The target is a DUF357 domain-containing protein from unclassified Candidatus Bathyarchaeota.

Target sequence: MNENLRLRVKVYIQKTRKVLEEIRIKRPFPVLNETLIDEVLDHIKRYAEDAEFYFEKKDFETALASISYCEGLLDALKLLKIADFEWPTVQS

Starting minibinder: MSRMEEFREKLERLLEKLEENPGGEPDFIAIALVYGILNMVRAFEEHFGDDPSPERDEVFEKAFDEAIQEFAEASPGAPEEVREILRRR

A model of the two together, with the target as the first chain:
């Protein structure tokens, strides 16, 4: 049983859902970039759903891949100053 | 050197090229894609370490192919370069 993997995936799924509820897209940027940003956000939401689906099937390796991809995409948006959010570090 | 480490090094080199951005604006979709895939690599390295596993490699390859395919539909220009680098593993 990969209990550490299960807990890590569960925590990151919860953190990602919270970020997506609170994420704010910064303006100003070109309108074309805004369309591409919406597409990236849609992909993030879909992969978070995939991670939850695989978590429920106990396929924790696939869930880890999906949620780690989401984390990286969100981090990229923050680093590029496209999005504003904070990763929750204290969850209860 | 593991296949995951080799993969990470190629992705890091690609990221450097994308961030240097000679003569133009950064391709932020390609940068975001590479960050996403790099974070998948780092998560697998952190959790699985240096424990080789064909099953783990298959899980990673499937996740990568799905990510590339979806970004190719959304941003046809950038994901092909990433796919080319990763397919030469």
């Amino acid at each position: 049983m990969n209990e550490n993997l299960r807990l890590r995936v569960k925590v990151y799924i919860q953190k990602t859902r919270k970020v997506l509820e609170e994420i704010r897209i910064k303006r100003p940027f070109p309108v074309l970039n805004e369309t591409l940003i919406d597409e990236v956000l849609d992909h993030i939401k879909r992969y978070a759903e995939d991670a939850e689906f695989y978590f429920e099937k106990k396929d924790f390796e696939t869930a880890l891949a999906s949620i780690s991809y989401c984390e990286g995409l969100l981090d990229a948006l923050k680093l590029l100053k496209i999005a504003d959010f904070e990763w929750p570090t204290v969850q209860s | 050197m593991s296949r995951m480490e080799e993969f990470r090094e190629k992705l890091e080199r690609l990221l450097e090229k994308l961030e240097e951005n000679p003569g133009g604006e950064p391709d932020f979709i390609a940068i975001a894609l590479v960050y996403g895939i790099l974070n998948m690599v780092r998560a697998f390295e952190e959790h699985f370490g240096d424990d080789p596993s064909p099953e783990r490699d298959e899980v990673f390859e499937k996740a990568f192919d799905e990510a590339i395919q979806e970004f190719a539909e959304a941003s046809p220009g950038a994901p092909e370069e990433v796919r080319e680098i990763l397919r030469r593993r």

All structures and binding outcomes here are computed predictions, not laboratory measurements.

How does the starting binder respond to Y35K in helix 2, with E70D and F71L in helix 3?

Prediction: It ranks far worse, with no reliable pose. Originally, binder Y35 rests on target A76 and L79, binder E70 forms a salt bridge with target R46, and binder F71 meets target H43 and L73. Adding charge at a hydrophobic patch and shortening the other side chains may undermine these contacts.

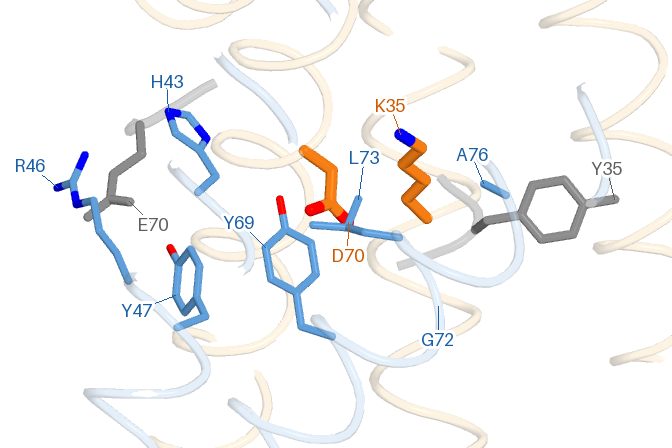
E70D and Y35K overlaid on the earlier pose near target R46, Y47 and A76, with old side chains gray, new ones orange and target residues blue. Here and below, any dashes link polar atoms that lie close in one sampled model; the description keeps to bonds found in a majority of the models.

What do the binder swaps F28Y, N39Q and F71I do?

Prediction: The mutant ranks worse, and its placement is uncertain. In the current lead, still the starting design, F28 touches target L80 and I82, while binder N39 hydrogen-bonds to target E71 and the S68 backbone. A longer glutamine might misalign those bonds.

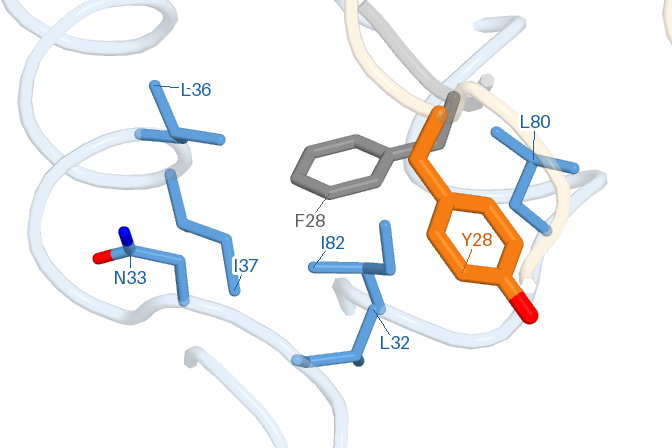
F28Y beside target L36, L80 and I82.

What if the binder takes F44M, E55Y and R56N?

Prediction: The predicted effect is strongly negative, and no dependable pose emerges. Removing binder E55's charge near target E61 looks helpful, but may not make up for losing the ring of binder F44 from target L64 and A65.

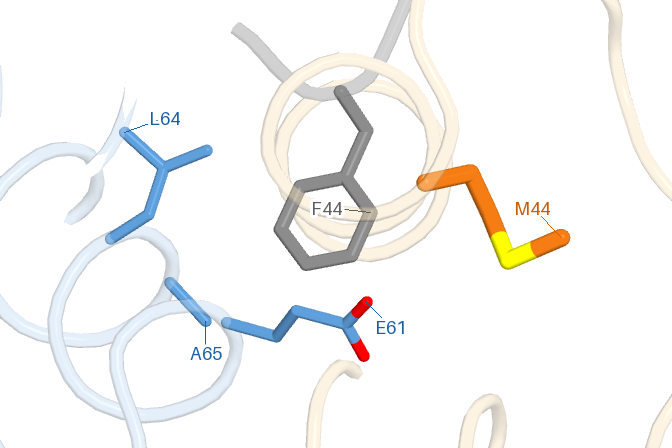
F44M overlaid on the earlier pose, with target E61, L64 and A65.

How does a mutant with A32P, G36A, A67L and A74N fare?

Prediction: It ranks far worse and cannot be placed reliably. Binder A32 and G36 lie in helix 2, both grazing target L73. Proline may distort that helix, and even a methyl group at 36 could crowd target G72.

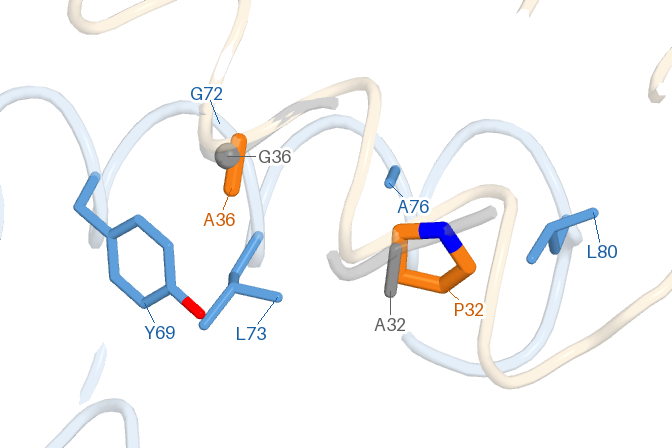
G36A and A32P facing target Y69, G72, L73 and A76.

Where do A32R, L33V, I37T and A67N leave the binder?

Prediction: It is expected to be a weaker binder. Its new R32 reaches target V40, and its N67 hydrogen-bonds to target S66. However, the smaller side chains at binder 33 and 37 nearly lose hold of target Y69, which probably outweighs those gains.

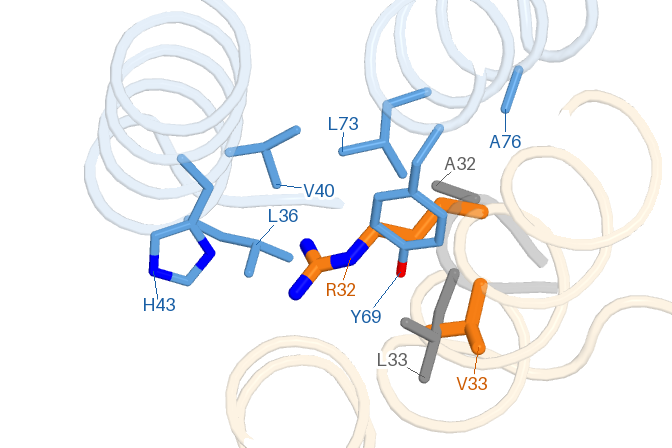
A32R and L33V near target V40, Y69 and L73.

What follows from G36R, E46L, H47Y and A67I in the binder?

Prediction: The mutant ranks far worse, without a trustworthy pose. Leucine cannot keep binder E46's salt bridge to target R8, and arginine likely finds little room where binder G36 skims the target helix.

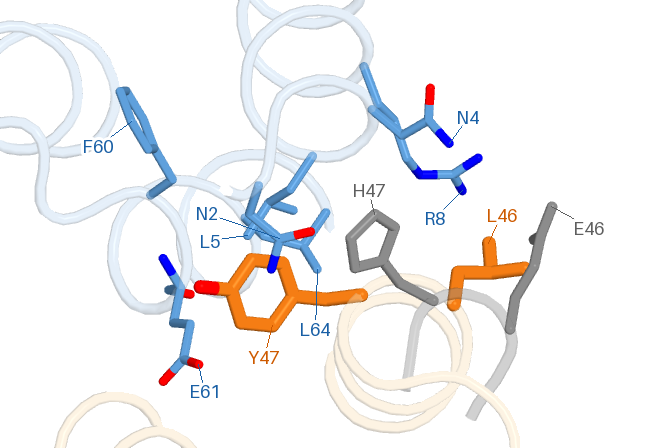
H47Y and E46L overlaid on the earlier pose, near target N4, L5 and R8.

How do the binder swaps N39V, R56Y and E66R play out?

Prediction: Their predicted effect is negative. Binder position 39 loses its hydrogen bonds to target S68 and E71, and binder 66 its backbone hydrogen bond to target Y47. The pose shifts, suggesting that these polar contacts help align the helices.

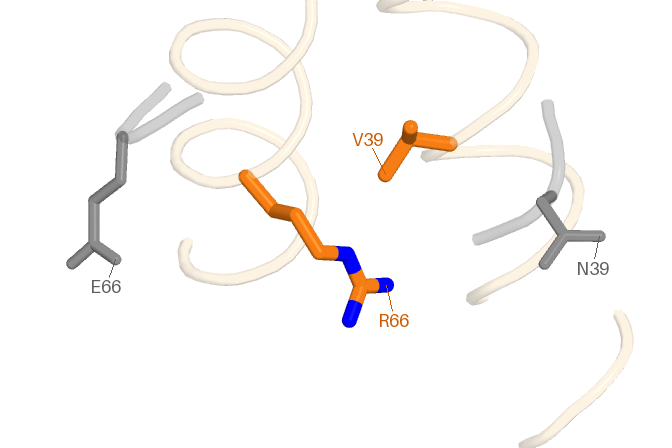
N39V and E66R, with the old binder overlaid on the new pose and no target residue near enough to draw.

What happens with Y35L, H47E and A74V in the binder?

Prediction: This mutant ranks far better and becomes the current lead. Binder E47, in helix 2, keeps histidine's contact with target L5, adds target L64 and forms a salt bridge with target R8. Binder V74 settles against target E39, while binder L35 holds target A76 but gives up L79. Binder R56 also pairs with target E61. Better charge matching is a plausible cause, though no swap is tested alone.

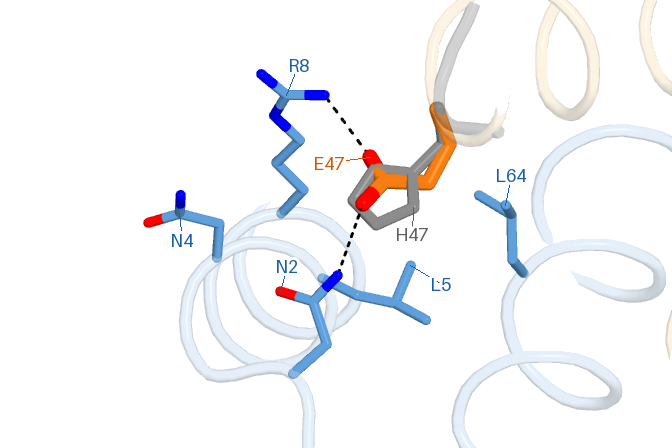
H47E beside target L5, R8 and L64.

How does the current lead respond to L35Q, M40Y and R42I, all in helix 2?

Prediction: It ranks far worse, leaving the pose unresolved. Isoleucine cannot replace binder R42's salt bridge to target E71, and a rigid tyrosine may not fit where flexible binder M40 lies against target A65 and Y69.

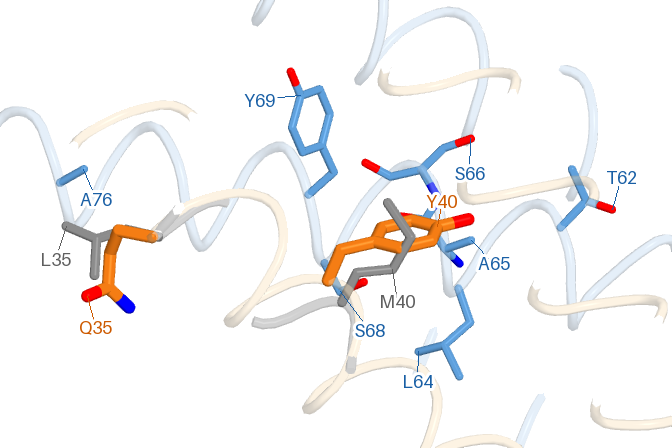
M40Y and L35Q overlaid on the earlier pose, with target A65, Y69 and A76.

What if V59I accompanies the binder reversions L35Y and V74A?

Prediction: A weaker binder is expected. Binder Y35 regains target L79, and binder I59 keeps valine's contacts with target E61 and T62. The cost may lie in binder A74 only brushing target E39, or in binder N39 losing its hydrogen bond to target E71.

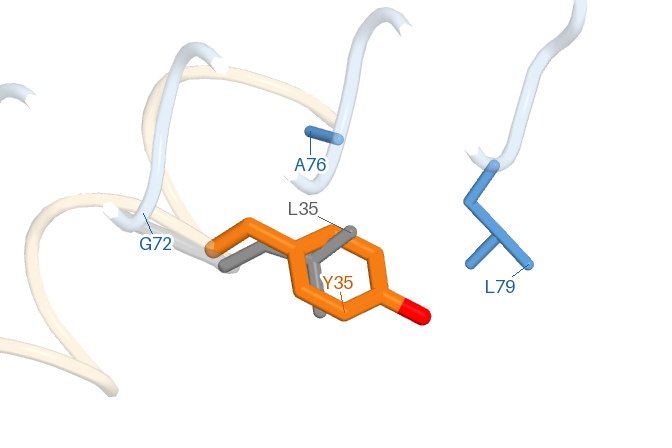
L35Y near target G72, A76 and L79.

How does a mutant carrying E9R, L35Y, E47H and V59A compare?

Prediction: It ranks worse, and its pose moves. Binder H47 lacks the salt bridge to target R8, and binder A59 largely withdraws from target E61 and T62. Both losses may matter more than binder Y35 recovering target L79. Binder position 9, in helix 1, makes no lasting contact either way.

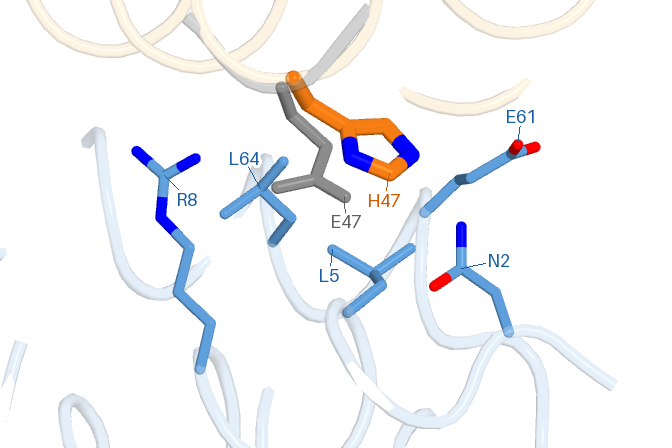
E47H near target L5, R8 and L64.

What comes of E25K, A43L, F71Y and E73D in the binder?

Prediction: The predicted effect is strongly negative. Binder L43 meets target S68, whereas alanine met L64, and binder Y71 loses phenylalanine's contact with target L73, perhaps because a hydroxyl suits that spot poorly. Binder positions 25 and 73 lose only faint contacts, but the salt bridge from binder R56 to target E61 also disappears.

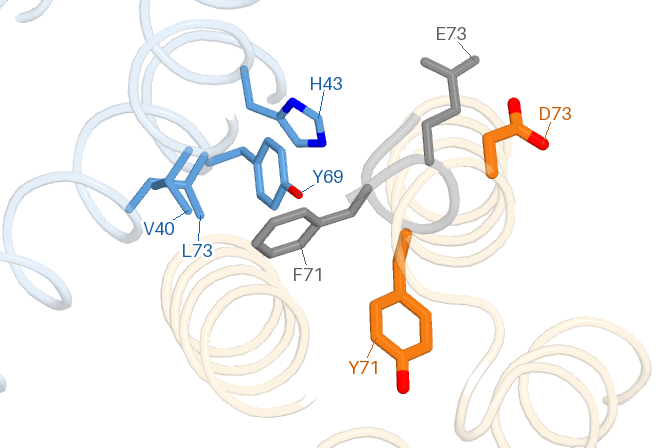
F71Y and E73D with target V40, H43, Y69 and L73.

How does the binder fare with L35I, E47I, E70R and E73D?

Prediction: It ranks far worse, with no credible placement. Isoleucine at binder 47 cannot pair with target R8, and arginine at binder 70 may be repelled by target R46.

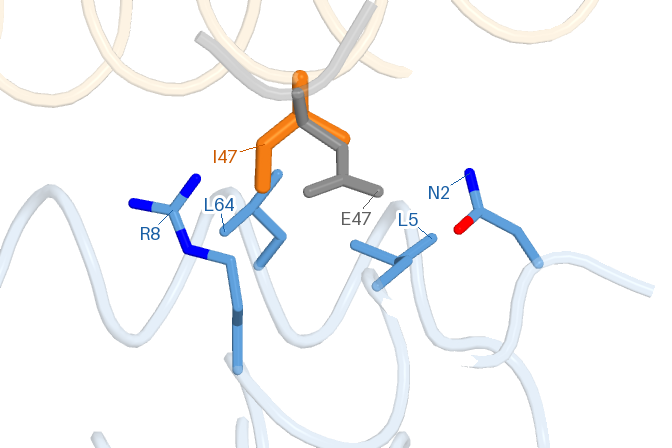
E47I beside target L5, R8 and L64.

What do R42F, A63V, A67L and E70R do to the current lead?

Prediction: The mutant is expected to be a much weaker binder. Its V63 and L67 add packing against target A65 and Y47, respectively. Yet binder F42 forfeits the salt bridge to target E71, binder R70 sits near the similarly charged target R46, and binder M40 leaves target Y69. Extra hydrophobic contact seems unable to repay these costs.

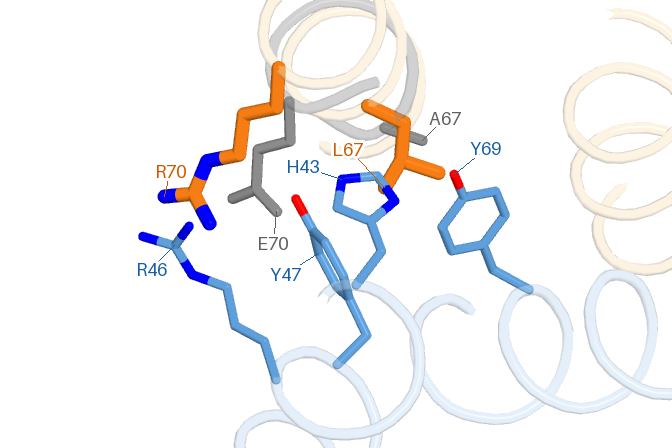
E70R and A67L near target R46, Y47 and Y69.

Where does a mutant with I31V, E47W and E73G rank?

Prediction: It ranks far worse. Binder V31 still touches target L80, and binder G73 gives up little direct contact, although glycine may loosen helix 3. Binder W47 spreads over target N4, L5, R8 and L64 without a salt bridge, suggesting that charge matters more than bulk here.

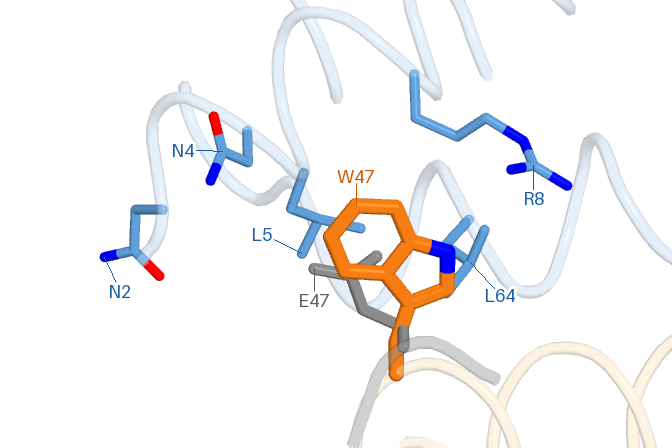
E47W with target N4, L5, R8 and L64.

What is the effect of F28Y, N39H and E47Q along binder helix 2?

Prediction: A much weaker binder is expected, and its pose is uncertain. Glutamine resembles binder E47 in shape but lacks the charge that attracts target R8. Disturbing binder N39's hydrogen bonds or binder F28's hydrophobic contacts could also contribute.

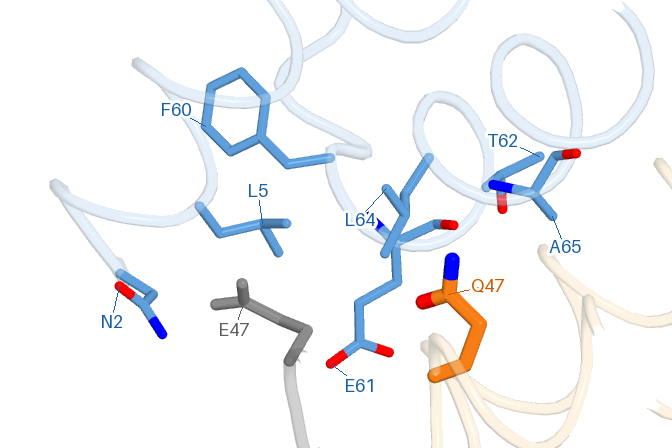
E47Q overlaid on the earlier pose, near target L5, E61 and L64.

What happens when the binder takes A32I, L35Y, A63E and E73R?

Prediction: The mutant ranks better and becomes the current lead. Where alanine hardly reached the target, binder I32 nestles against target L73, A76, L77 and L80. Binder Y35 regains target L79, and binder E63 rests on target T62 and A65. Binder position 73 remains marginal, and binder N39 loses its bond to target E71. Filling the hydrophobic patch with I32 is a likely but unisolated cause; L35Y also appears in mutants that rank worse.

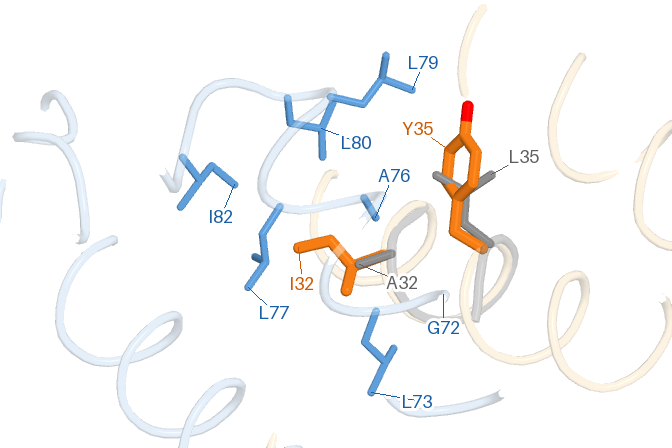
A32I and L35Y against target L73, A76, L77, L79 and L80.

How does the current lead respond to G36V, A43L, E66F and F71H?

Prediction: It ranks far worse and has no reliable pose, so these swaps are dropped. Binder G36 lies close to target Y69 and G72, and binder A43 against target L64. Larger side chains may push the helices apart.

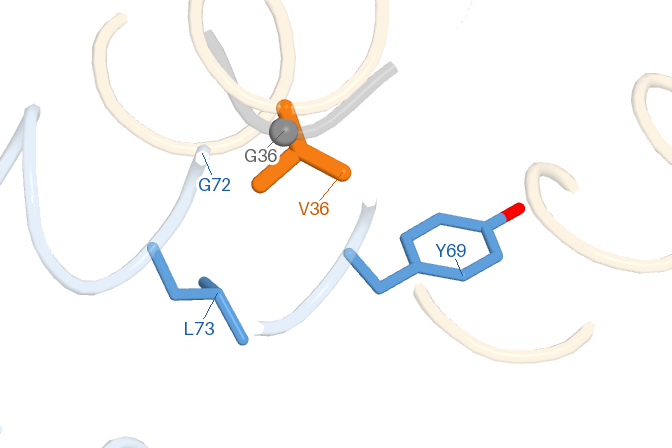
G36V facing target Y69, G72 and L73.

The best design overall ranks far better than the start and has a confidently predicted interface. It carries A32I, H47E, A63E, E73R and A74V, with Y35 restored.

Final sequence: MSRMEEFREKLERLLEKLEENPGGEPDFIAIILVYGILNMVRAFEEEFGDDPSPERDEVFEKEFDEAIQEFARVSPGAPEEVREILRRR

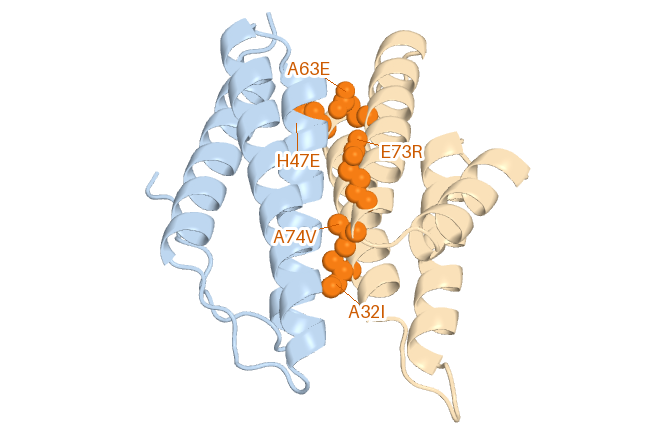
The final complex, with the target pale blue, the binder pale orange and side chains that differ from the start as orange spheres.

Against this target, the predictions favor a largely hydrophobic face on binder helix 2: isoleucine at 32 for the patch around target L73 and L80, tyrosine or leucine at 35 for target A76, and binder L33, I37, M40 and F44 over target L64, A65 and Y69. On helix 3, they favor keeping binder V59, F71 and V74. The preferred polar pairings are binder E47 with target R8, binder R56 with target E61, binder E70 with target R46, and binder N39 with the target S68 backbone.

The predictions disfavor enlarging binder G36 or A43, shrinking its side chains over target Y69, replacing its N39 or R42, removing the negative charge at binder 47, and placing arginine at binder 70. Because every mutant combines swaps, each of these preferences is an inference.